The target is a bacterial lipoprotein.

Target sequence: MNRWLKPLAAVAMSAGLLTACATPNASVEIQGEVWFKERIALPPQAVLSVQIQDVSKMDAPAVVLAAFERDDVTTPAPFGFVIPRDQFEAGHTYSVGAKITLDGKLMFINTQSYPIDLGDSAPISVLVQRVGG

Starting minibinder sequence: GPNGGAPLVLVISPEMEEDVVRVLRRYYLEELIERLPESMQTEEGFDRILRRLVRRKIRAVRRAPGRKNLTFDQDDIREALEEVIEEEIAEAAQ

In silico complex, binder last:
């Protein structure tokens, strides 16, 4: 009955020290910038949309946790989000998505995946590519 | 600059006060310097402004029925910041 108490006491002392040194933040910060390779200026009415997405289900639309939109965009266009850590579920995959529209028409969208590492707040550089031709 | 003028979206829960104050200080330091009287441009003065803003938003979250978190975009944050700055200046003039 007590054989776990001795290992637990030793682990508790070590876990206590680790717990005191490594308290996780209540929030997740996701920051970076959106850019494109073309050397053009966007019209002032062009709209940038940046989304924090749950992309765990490959055959379903992404679930959006947070988003912003702005017009009058110059690139590189910075973005920042602060979201409660408990909105992120274990075993789920989260990504940054970005697009630029003009008069409701899609002009640029990211074609590469930009996964979010919840343990790493390093800035994410999101390339968007021109749609079409 | 890289921090100044960058848009920020906050999804706020009541447990996040210290984290949000820290992030807001980084994003809005230049605006605080531009908007506050020189006498209020101290670490304590900036902190008081930002905590008042954050606590106002946390009160809004606590009043929201059925929802624990609220989302505030850059316009919401700037509007609240402007209101808090004006209140602090007016209270200091009393």
């Amino acid at each position: 009955m007590n054989r776990w108490l001795k290992p637990l006491a030793a682990v508790a002392m070590s876990a206590g020290l680790l717990t005191a040194c490594a308290t996780p933040n209540a929030s997740v910060e996701i920051q970076g910038e959106v850019w494109f390779k073309e050397r053009i200026a966007l019209p002032p009415q062009a709209v940038l949309s940046v989304q924090i997405q749950d992309v765990s289900k490959m055959d379903a639309p992404a679930v959006v946790l947070a988003a912003f939109e702005r017009d009058d965009v110059t690139t590189p266009a910075p973005f920042g989000f602060v979201i409660p850590r408990d909105q992120f579920e274990a075993g789920h995959t989260y990504s940054v998505g970005a697009k630029i529209t003009l008069d409701g028409k899609l002009m640029f969208i990211n074609t590469q995946s930009y996964p979010i590492d919840l343990g790493d707040s390093a800035p994410i550089s999101v390339l968007v590519q021109r749609v079409g031709g | 600059g890289p921090n100044g003028g960058a848009p920020l979206v906050l999804v706020i829960s009541p447990e996040m006060e210290e984290d949000v104050v820290r992030v807001l200080r980084r994003y809005y330091l230049e605006e605080l310097i531009e908007r506050l009287p020189e006498s209020m441009q101290t670490e304590e003065g900036f902190d008081r402004i930002l905590r008042r803003l954050v606590r106002r938003k946390i009160r809004a979250v606590r009043r929201a029925p059925g929802r624990k978190n609220l989302t505030f975009d850059q316009d919401d944050i700037r509007e609240a910041l402007e209101e808090v700055i004006e209140e602090e200046i007016a209270e200091a003039a009393q």

All structures and binding effects described here are computed predictions, and none has been measured.

The first mutant is Y27M, with the starting design as the reference. Y27, in the binder's first helix, only grazes target E29, Q31, F79 and G80. The mutant is inferior by the score. M27 has no lasting contact with the target, and binder S13 loses target P84, although binder V23 gains E29. The aromatic ring may support the edge of the interface better than a flexible methionine.

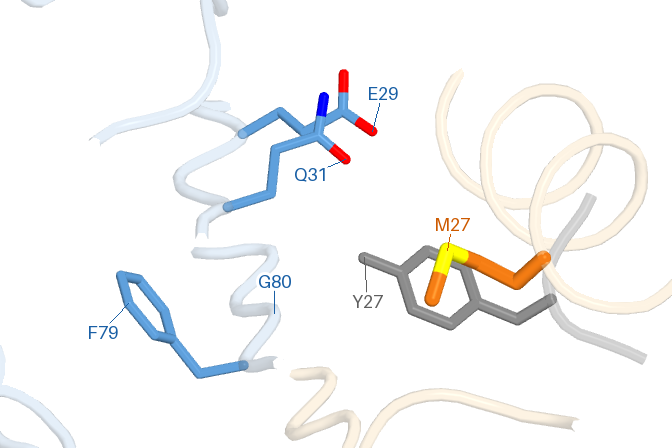
Y27M beside target E29, Q31, F79 and G80, with the old side chain gray, the new one orange and target residues blue. Each close-up shows one of several predicted models, with close polar atoms joined by dashes; a bond that most other predictions lack is treated as absent in the text.

V9A changes the binder's first strand, where V9 rests against target F68 and F81 and forms backbone hydrogen bonds with G80 and V82. This mutant underperforms badly in silico, and the binder cannot be placed reliably. Alanine probably leaves the space by the phenylalanines unfilled, and it favors a strand less than valine does.

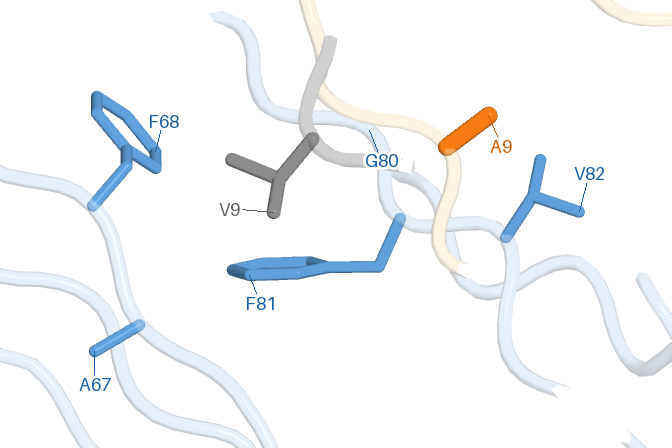
V9A laid onto the reference pose, with target A67, F68, G80, F81 and V82.

E15R reverses the charge of a binder loop residue that brushes target A26. By the score, the result is far inferior. R15 brushes A26 just as lightly, and binder M16 adds a contact with target V82, so the contacts do not explain the drop.

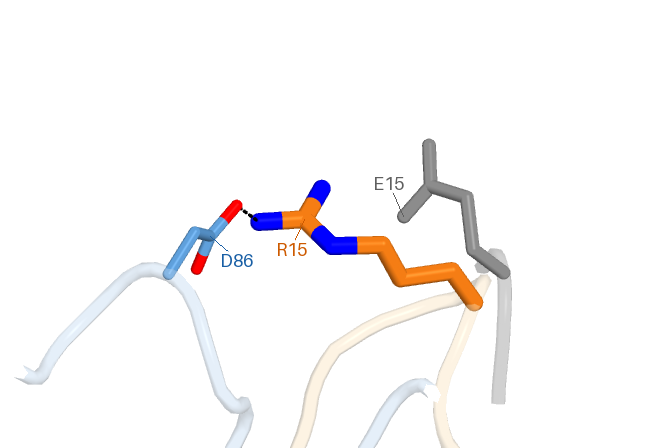
E15R with target D86.

In the binder's first strand, L8M replaces a leucine lying against target G80. The mutant underperforms in silico. M8 only skims target G80 and V82, while binder V23 and Y27 gain contacts with E29 and G80, respectively. Leucine's branched shape may fit this spot more snugly.

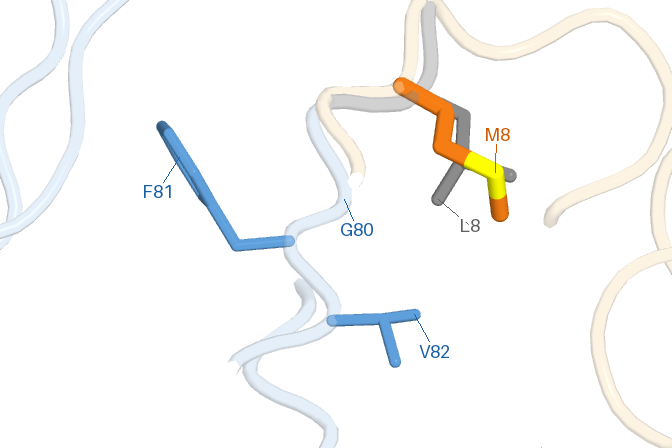
L8M with target G80, F81 and V82.

N69H alters a binder loop residue in glancing contact with target P84 and Q87. It proves far inferior by the score, with no dependable bound arrangement. Such faint contacts explain little, though asparagine may allow a loop shape that histidine disfavors.

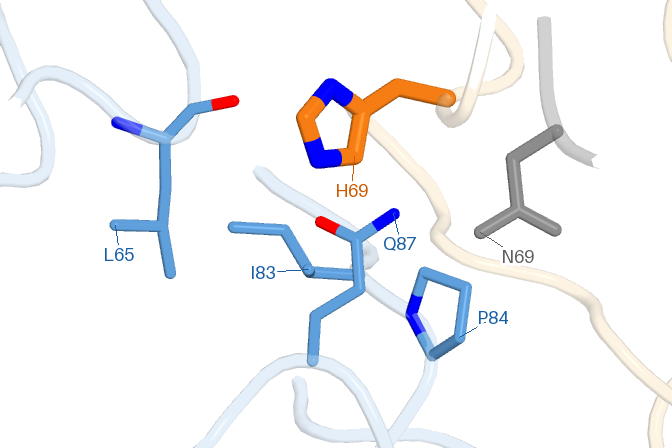
N69H laid onto the reference pose, with target L65, I83, P84 and Q87.

The next mutant is L10M+D19L+Y27T. Binder L10 sits against target V82, D19 hydrogen-bonds to the backbone of A26 and S27 and to the S27 side chain, and Y27 lightly meets the patch around G80. In silico, the combination falls far below the reference, and its placement is uncertain. Leucine cannot make aspartate's side-chain hydrogen bonds, which is a plausible cause, but the three effects cannot be separated.

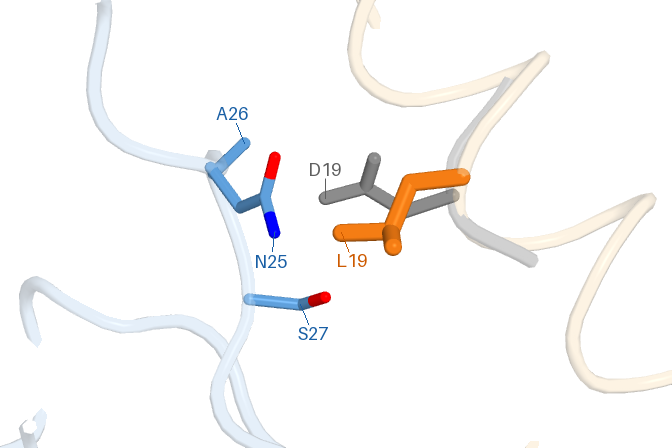
D19L laid onto the reference pose, with target N25, A26 and S27.

L8F puts an aromatic ring in place of the binder leucine next to target G80. The score marks it as far inferior. F8 still contacts G80, so the contacts alone give no explanation. The rigid ring may fit poorly between the binder's strand and the rest of its fold.

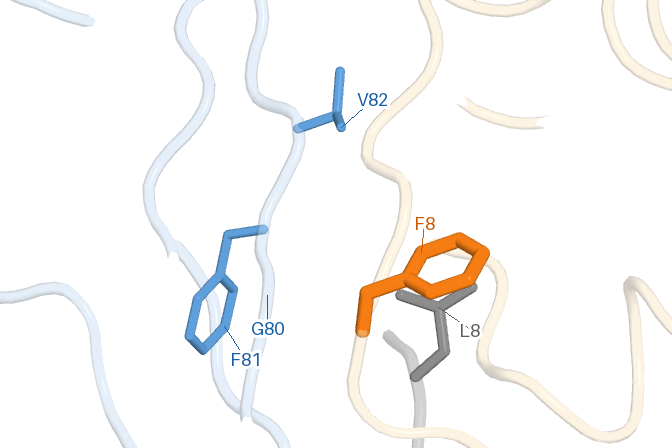
L8F with target G80, F81 and V82.

L8E gives the same binder position, beside target G80, a negative charge. It underperforms by a wide margin in silico and yields no trustworthy complex. Burying a carboxylate would be costly. Together with methionine and phenylalanine, this suggests that the position needs both leucine's nonpolar character and its shape.

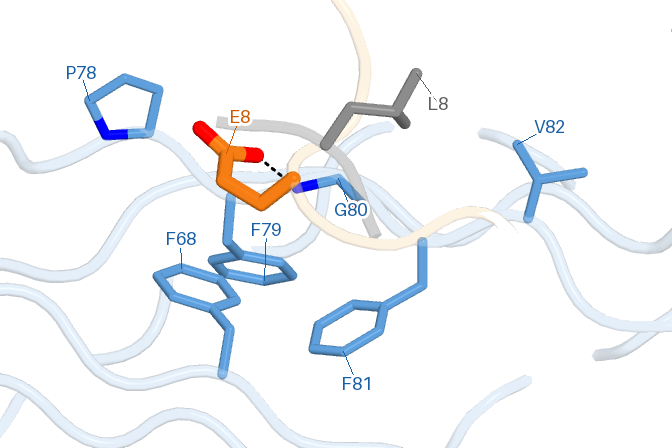
L8E with target F68, P78, F79, G80, F81 and V82.

S13N lies in the loop after the binder's first strand, where serine leans on target P84. The mutant is superior by the score and becomes the reference. N13 keeps the same partner. Its larger amide may cover the proline better or steady the loop, but no new interaction confirms either idea.

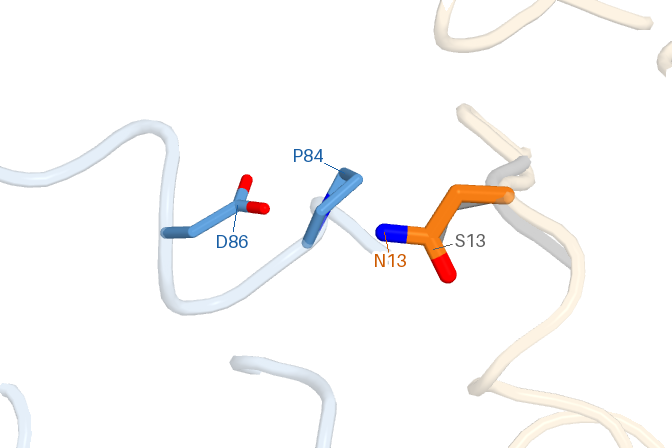
S13N with target P84 and D86.

V9F+N13D+M16S changes three binder residues: V9 by target F68 and F81, N13 by P84, and M16, which spans A26, S27 and P84. The mutant underperforms severely in silico, with no reliable docking. Crowding at position 9, a new charge at 13 and lost nonpolar surface at 16 could each contribute.

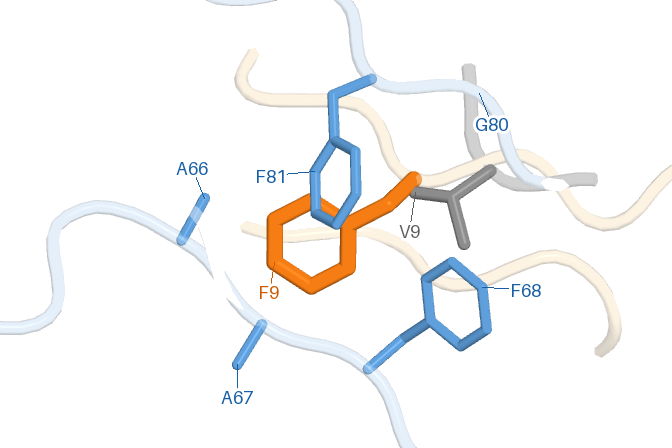
V9F with target A66, A67, F68, G80 and F81.

R67K exchanges basic residues in a binder loop that has no consistent contact with the target. The score is essentially unchanged, and the reference stays. K67 also remains clear of the target, and keeping the charge probably makes the exchange harmless.

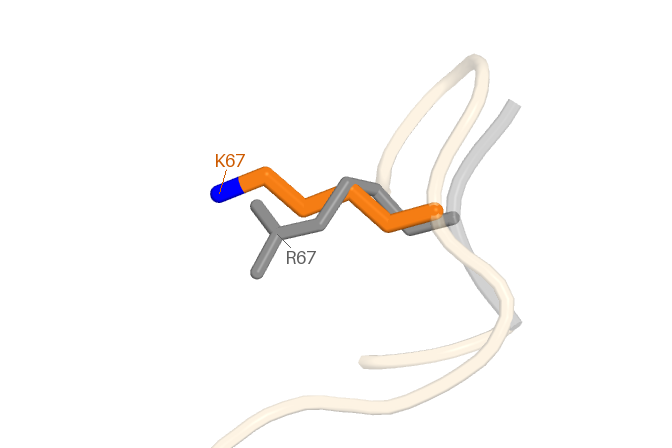
R67K, with no target residue near enough to draw.

K57F, in the binder's second helix, replaces a lysine that does not engage the target. It outperforms the reference in silico and is carried forward. F57 does not engage the target either, but binder L8 now reaches target F81 and binder V23 reaches E29. The effect is probably indirect, perhaps through firmer packing within the binder. The V23 contact also appears with Y27M and L8M, so it is not enough by itself.

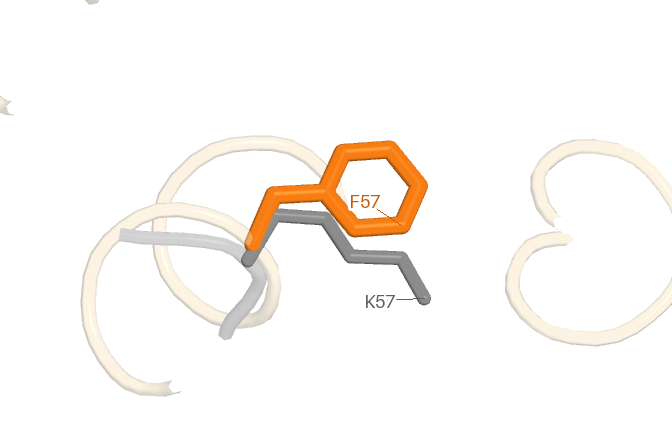
K57F, with no target residue within drawing range.

R26Y replaces the arginine in the binder's first helix that forms a salt bridge with target E29. This mutant is inferior by the score. Y26 just brushes target Q31, binder R22 takes over the bridge to E29, and binder L8 loses F81. The substitute bridge apparently does not make up for these changes, suggesting that the positive charge is better placed at 26.

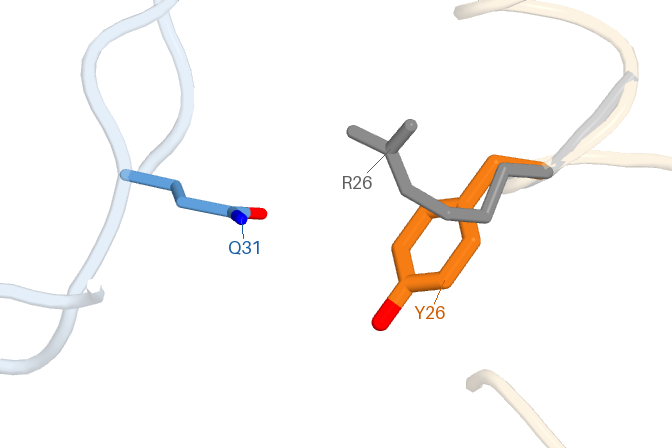
R26Y with target Q31, the old binder laid onto the new pose.

R67K is now tested on the reference carrying F57, where binder R67 still stands apart from the target. The two perform about equally in silico, and the mutation is not kept. Lysine again finds no target partner, consistent with a position that accepts either basic residue.

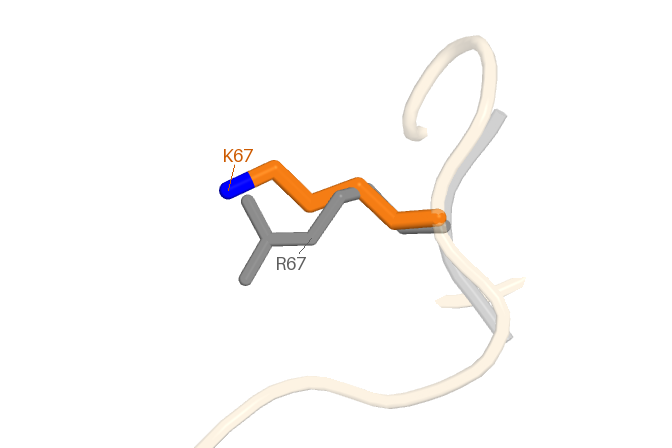
R67K, with no target residue close enough to show.

In A6P+R63E+R67K, binder A6 is a loop residue touching target P78, while R63 in the second helix and R67 have no regular target partners. The combination is superior by the score and becomes the reference. None of the new side chains holds a target contact, and binder L8 loses F81. However, binder P7 gains target F79, and binder Q74 meets F68 and hydrogen-bonds to the E69 backbone. Proline may stiffen the approach to the strand, or glutamate may ease repulsion in an arginine-rich helix. R67K alone is neutral, which points toward the other mutations or their combination without singling one out.

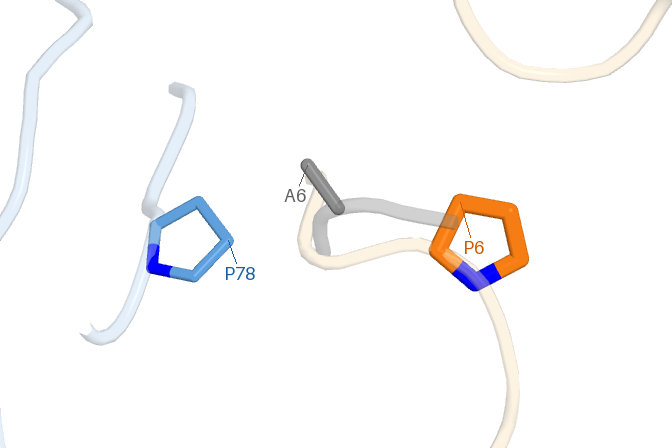
A6P with target P78.

V9Y enlarges the binder valine that sits against target F68 and F81 and pairs through its backbone with G80 and V82. In silico, it underperforms heavily. Y9 keeps those interactions and adds target A66 and A67, but binder P7 loses F68, and binder Q74 loses both F68 and E69. The ring seems to displace its neighbors. With the alanine result, this suggests a site sized for valine.

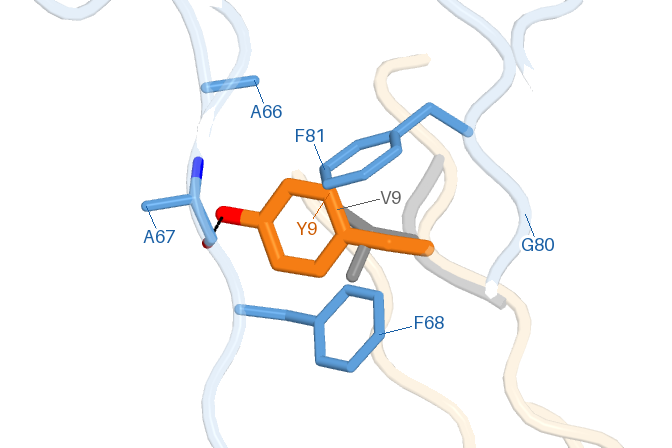
V9Y with target A66, A67, F68, G80 and F81.

The best design overall carries A6P+S13N+K57F+R63E+R67K. It is far superior to the start by the score, and its interface is predicted with confidence.

Final sequence: GPNGGPPLVLVINPEMEEDVVRVLRRYYLEELIERLPESMQTEEGFDRILRRLVRRFIRAVREAPGKKNLTFDQDDIREALEEVIEEEIAEAAQ

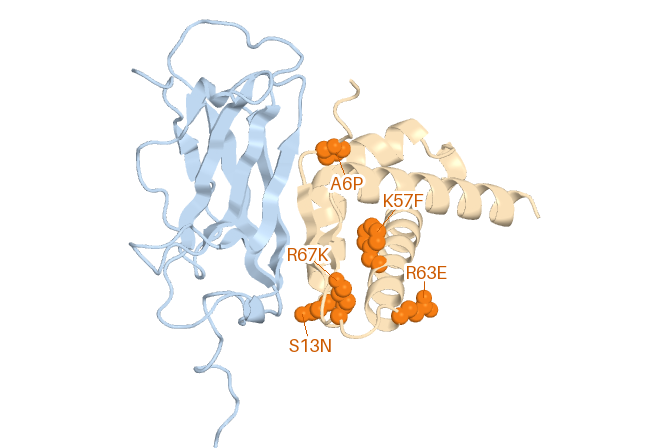
The final complex, with the target pale blue, the binder pale orange and side chains that differ from the start as orange spheres.

For this target, the predictions favor a binder that pairs along an exposed strand, with the backbone of binder P7, V9 and V11 hydrogen-bonding to target G80 and V82. The side chains there are nonpolar and closely fitted: leucine at 8 beside target G80, valine at 9 against F68 and F81, L10 on V82, and V11 against I83 and P84.

Around that strand, the predictions favor binder asparagine at 13 by target P84 and a positive charge at 26 facing E29. The modelled interface also uses binder M16 against target P84, D19 hydrogen-bonding to S27, V23 against E29 and V82, and Q74 by F68 and E69, though none is tested alone. Mutations away from the target, such as K57F, can also improve predicted binding.

The predictions argue against shrinking or enlarging binder V9, putting methionine, a ring or an acid at 8, and trading R26 for tyrosine. They also favor keeping binder E15, Y27 and N69, whose light contact with the target does not make them safe to replace.